The target is a sensory transduction regulator from Nocardiaceae, possibly just one domain of it.

Target sequence: MSDAAQTLLARTEAALAPLGAVERADDGSLRFEYSGALCSVSAMTLTDGLDVLALTCVLAWDVPASDAVPQRIATLNADIQFGTVLAVDRGETVDVILRYTFPAGGLDDTALTTMVLLVLSATADARETLA

Starting minibinder: LSEAERRALREQLIALLLLDPRFAELFNAFRRRFRGDDPSEPFTYGNRSDYEEFYRRLAAMSDEELIEVVKRIFRAMYEFFNREFRRIEARR

Every structure and outcome here is computed, and none is measured.

## Trial 1: Position 74

Binder F74, in helix 4, rests against the target's L50 and P103. What does F74→D do?

Prediction: The swap greatly destabilizes the complex, and the model finds no reliable pose. A small, charged side chain probably cannot replace a ring between nonpolar neighbours. The starting sequence remains the working design.

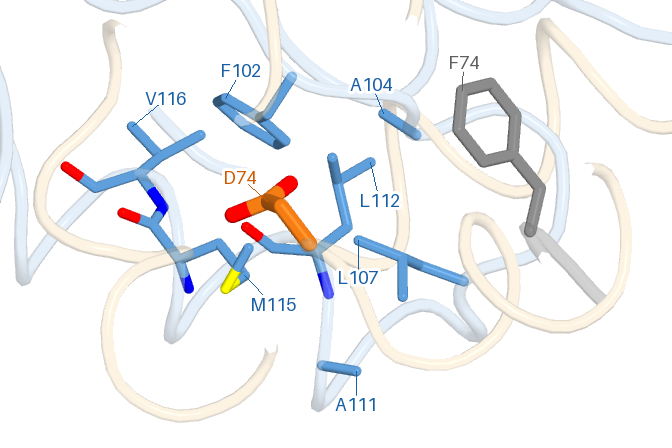
F74→D overlaid on the earlier pose near target F102, A104 and L107, with the old side chain gray, the new one orange and target residues blue. In every panel, a dashed line is a polar contact in that particular model; a bond that most other predictions lack is treated as absent in the text.

## Trial 2: Position 22

Binder R22 lies in a loop with no lasting target contact. Does R22→K matter?

Prediction: The ranking hardly moves. Lysine hydrogen-bonds to the backbone of target I80, and binder I67 meets target T47, but neither brings a clear gain. Arginine stays.

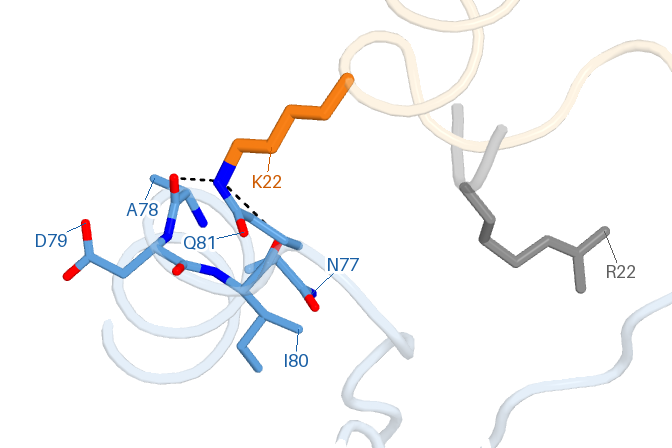
R22→K beside target D79, I80 and Q81.

## Trial 3: Positions 71, 82 and 85

In helix 4, binder K71 hydrogen-bonds to the backbone of target D48 and touches L50. Binder N82 bonds to the target backbone at G106 and D108 and touches L107, while binder F85 covers target A111, T114 and M115. How does K71→F/N82→Y/F85→T fare?

Prediction: The variant is far less likely to bind and has no dependable pose. Lost hydrogen bonds and lost nonpolar bulk could both contribute, so no single swap takes the blame. All are dropped.

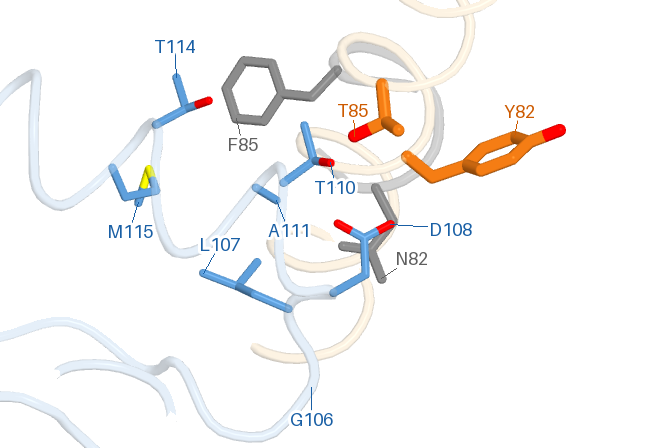
N82→Y/F85→T overlaid on the earlier pose near target G106, D108, T114 and M115.

## Trial 4: Position 29

Binder A29, in helix 2, makes no steady contact. What follows from A29→L?

Prediction: Expected affinity is about the same. Leucine only grazes target Q81, apparently too little to count, and is not kept.

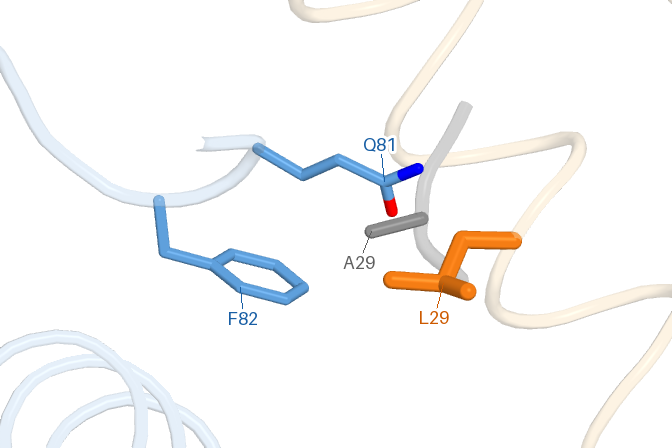
A29→L beside target Q81 and F82.

## Trial 5: Positions 16, 29 and 82

Binder L16, in helix 1, brushes target L46 and V52, binder A29 is free of contacts, and binder N82 bonds to the target's loop. What about L16→F/A29→G/N82→D?

Prediction: This ranks worse, with an uncertain pose, and is set aside. Aspartate cannot donate hydrogen bonds as asparagine does and might repel target D108, though the other swaps may share responsibility.

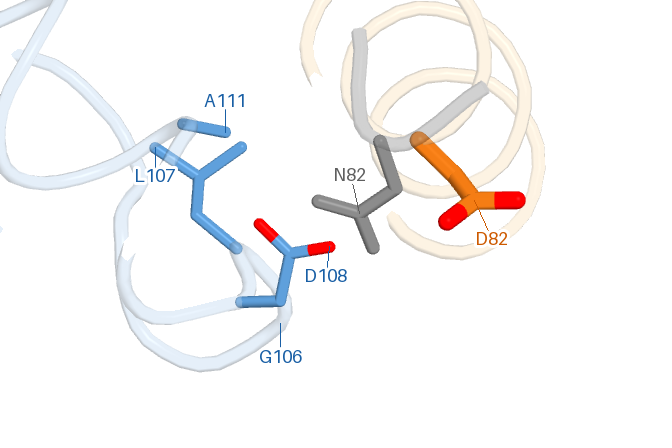
N82→D overlaid on the earlier pose near target G106, L107 and D108.

## Trial 6: Position 89

Binder E89, in helix 4, touches and hydrogen-bonds to target T110. What happens when E89→R reverses its charge?

Prediction: The complex is about as stable as before. Arginine keeps the contact without the hydrogen bond, suggesting that bond is dispensable. The working design retains glutamate.

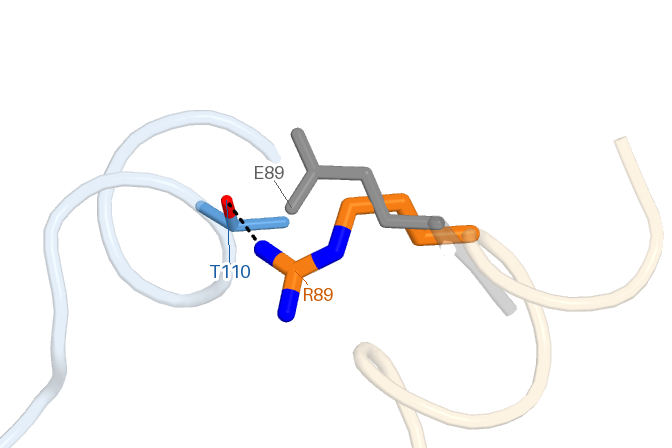
E89→R beside target T110.

## Trial 7: Position 82

Binder N82 bonds to the backbone of target G106 and D108 and lies against L107. What does N82→I do alone?

Prediction: Expected affinity falls sharply, and no trustworthy pose emerges. Isoleucine has no polar group to offer that backbone. The amide probably matters, which also fits the variants carrying tyrosine or aspartate here. Asparagine stays.

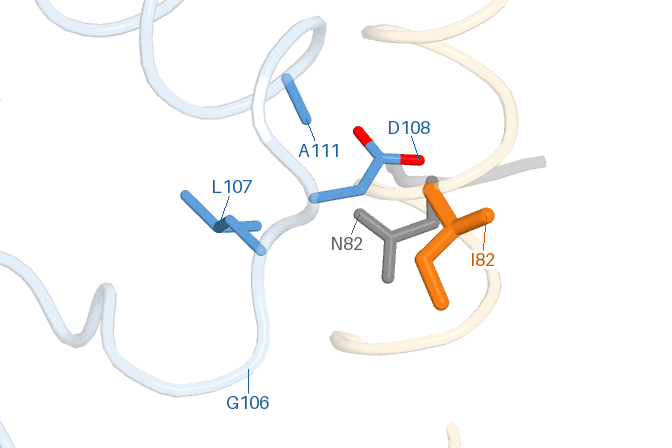
N82→I overlaid on the earlier pose near target G106, L107 and D108.

## Trial 8: Position 71

Binder K71 reaches the backbone of target D48 and lies along L50. How does K71→N compare?

Prediction: Binding becomes less likely, and the model cannot place the binder with confidence. Asparagine may be too short to reach the loop, and it lacks lysine's positive charge. The swap is dropped.

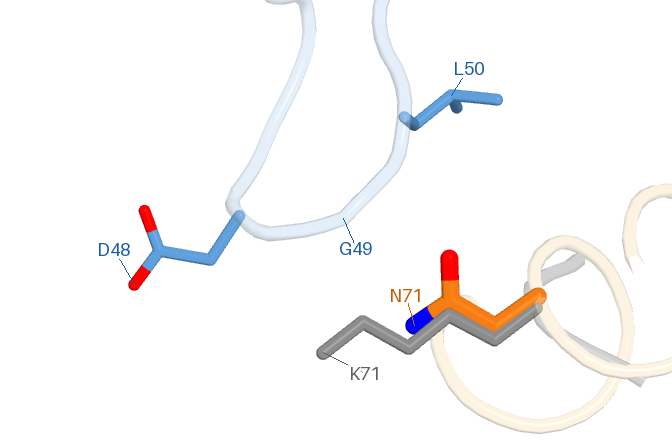
K71→N beside target D48, G49 and L50.

## Trial 9: Position 13

Binder L13, in helix 1, leans on target L46. What comes of L13→G?

Prediction: The ranking is essentially unchanged, although the contact disappears and the pose shifts. That contact seems expendable, but with nothing gained, leucine stays.

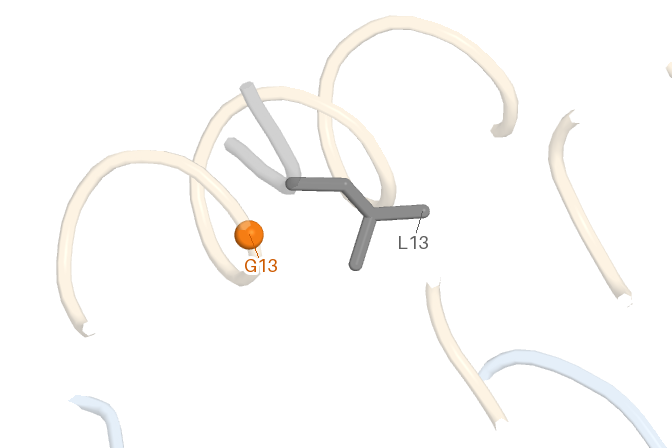
L13→G with the old binder overlaid on the new pose and no target residue close enough to draw.

## Trial 10: Positions 19, 20 and 23

Binder L19 ends helix 1 and D20 sits in the following loop, neither steadily touching the target. Binder F23, in helix 2, contacts target P103. What does L19→E/D20→Q/F23→P bring?

Prediction: The swaps greatly stabilize the complex, and this becomes the working design. Binder E19 meets target Y100. Binder Q20 hydrogen-bonds to target Y100 and the T101 backbone, and nestles against F102 and P103. Binder L16 now engages target V52 and F102, and binder P21 reaches target F82. Binder P23 makes no steady contact, and binder V70 leaves target L50.

A neutral amide suits a strand's exposed backbone, and proline may reshape the loop, but the three contributions cannot be separated.

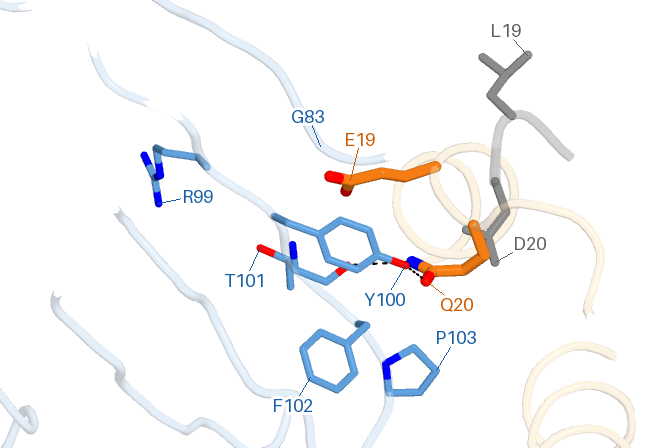
L19→E/D20→Q beside target Y100, T101, F102 and P103.

## Trial 11: Position 29

In the new working design, binder A29 just skims target Q81 and L118. What does A29→F do?

Prediction: The swap is expected to enhance affinity and is carried forward. The ring settles against target Q81, F82 and L118, plausibly filling space alanine leaves empty. Leucine made no difference earlier, but it was tried in a different working design, so size may not be the whole explanation.

Elsewhere, binder E19 gains contact with target T101, and binder F81 with target M115. Binder L26 and F30 lose target M115 and T114 respectively, and binder R33 loses its salt bridge to target D125.

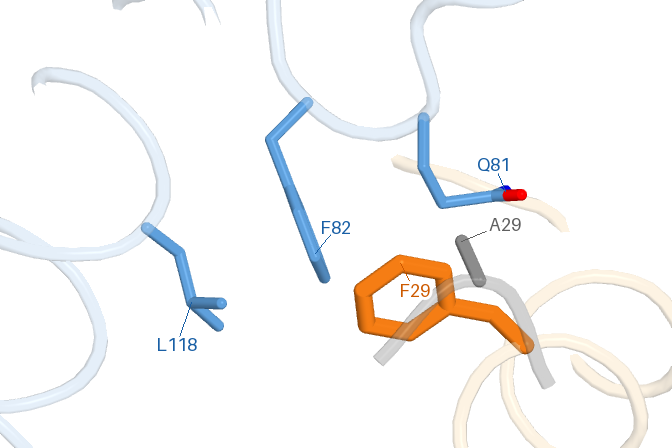
A29→F beside target Q81, F82 and L118.

## Trial 12: Positions 19, 85 and 89

Binder E19 touches target Y100 and bonds to the T101 backbone. Binder F85 covers target A111, T114, M115 and L118, and binder E89 bonds to target T110. How does E19→D/F85→Y/E89→F rank?

Prediction: It ranks worse and is discarded. The shorter aspartate loses the backbone bond, tyrosine loses target L118, and phenylalanine touches target T110 without bonding. Since arginine at 89 gave up that bond harmlessly, the first two losses are likelier causes, though neither is isolated.

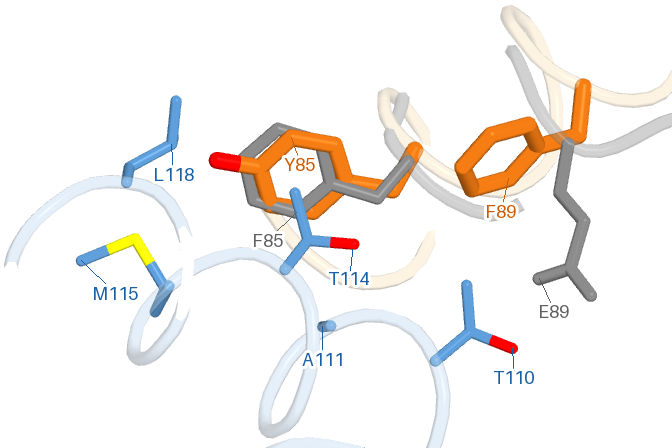
F85→Y/E89→F beside target T110, T114, M115 and L118.

## Trial 13: Position 27

Binder F27, in helix 2, has no consistent target contact. Does F27→L make a difference?

Prediction: The binder is more likely to bind, and leucine joins the working design. It makes no steady contact either, so the contacts do not explain the gain.

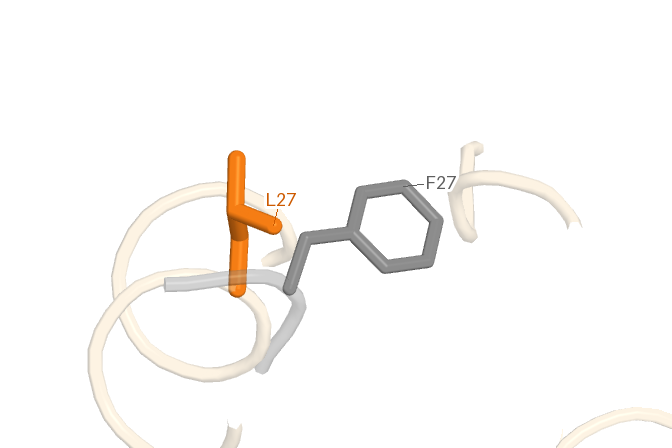
F27→L, with no target residue close enough to draw.

## Trial 14: Position 78

Binder Y78, in helix 4, lies against target P103, A104, G106 and L107, and hydrogen-bonds to the backbone of A104 and G105. What does Y78→H do?

Prediction: Affinity is expected to drop steeply, and no convincing pose remains. Histidine's smaller ring probably cannot both cover this loop and reach its backbone. Tyrosine stays.

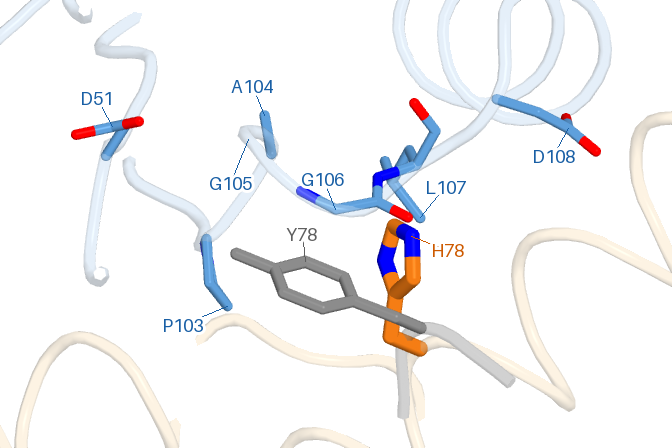
Y78→H overlaid on the earlier pose near target P103, A104, G105 and L107.

## Trial 15: Positions 22, 43 and 78

Binder loop residues R22 and F43 make no steady contacts, while binder Y78 holds the target's loop. What results from R22→K/F43→I/Y78→H?

Prediction: The complex is greatly destabilized, with no reliable pose, and the swaps are dropped. Histidine at 78 alone does similar damage, and the loop swaps evidently do not compensate.

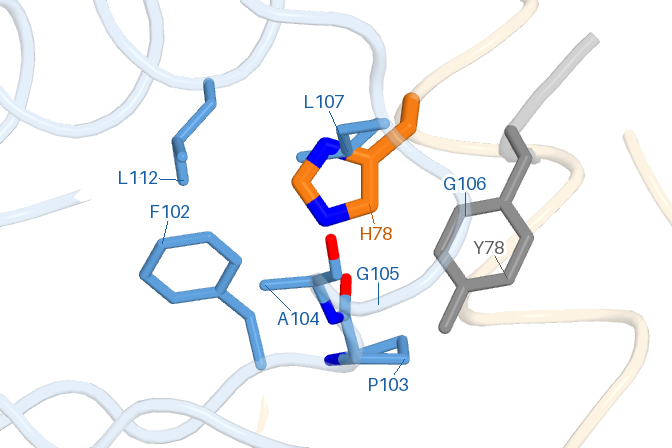
Y78→H overlaid on the earlier pose near target P103, A104, G106 and L107.

## Trial 16: Position 26

Binder L26, in helix 2, sits against target F82. How does L26→F fare?

Prediction: The swap is expected to reduce affinity. The ring makes no steady contact, and binder R33 loses touch with target L118. Extra bulk may nudge the helix out of place, so leucine stays.

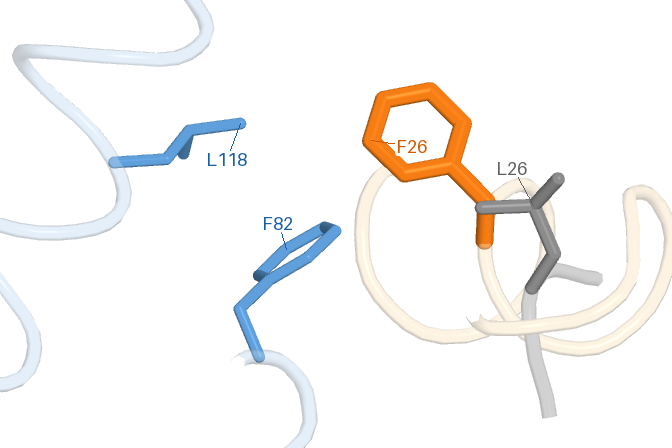
L26→F beside target F82 and L118.

## What the target wants

The best design carries L19→E/D20→Q/F23→P/F27→L/A29→F and ranks far better than the start, with a confidently predicted interface.

Final sequence: LSEAERRALREQLIALLLEQPRPAELLNFFRRRFRGDDPSEPFTYGNRSDYEEFYRRLAAMSDEELIEVVKRIFRAMYEFFNREFRRIEARR

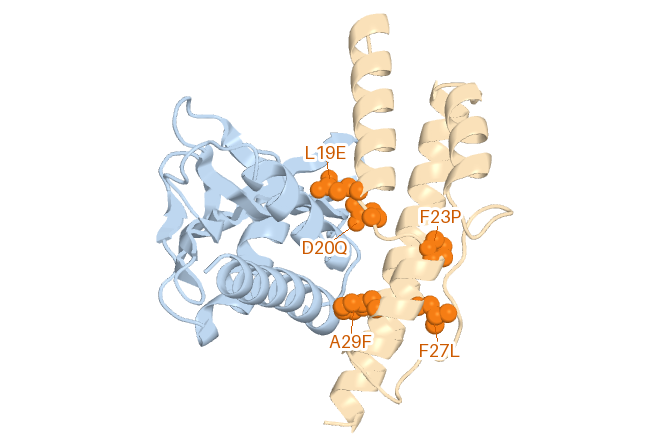
The final complex, with the target pale blue, the binder pale orange and side chains that differ from the start as orange spheres.

Along helix 4, the predictions favor a long, positive K71 reaching target D48 and a nonpolar F74 against target L50 and P103. They also favor Y78 and N82, which hydrogen-bond to the backbone of the target's 104–108 loop. Binder F85 covers the target helix around M115 and binder R86 pairs with target D108, though neither is tested alone.

On the other flank, the predictions favor binder E19 and Q20 along the target's Y100–P103 strand, introduced together with P23. Near target F82 they prefer leucine at binder position 26 and an aromatic ring at 29, and leucine at 27 helps without a steady contact.

Binder positions 13, 22 and 89 tolerate the single swaps tried. The swaps to avoid, by the model, put a negative charge at 74, shorter side chains at 71 or 78, a nonpolar one at 82, or extra bulk at 26.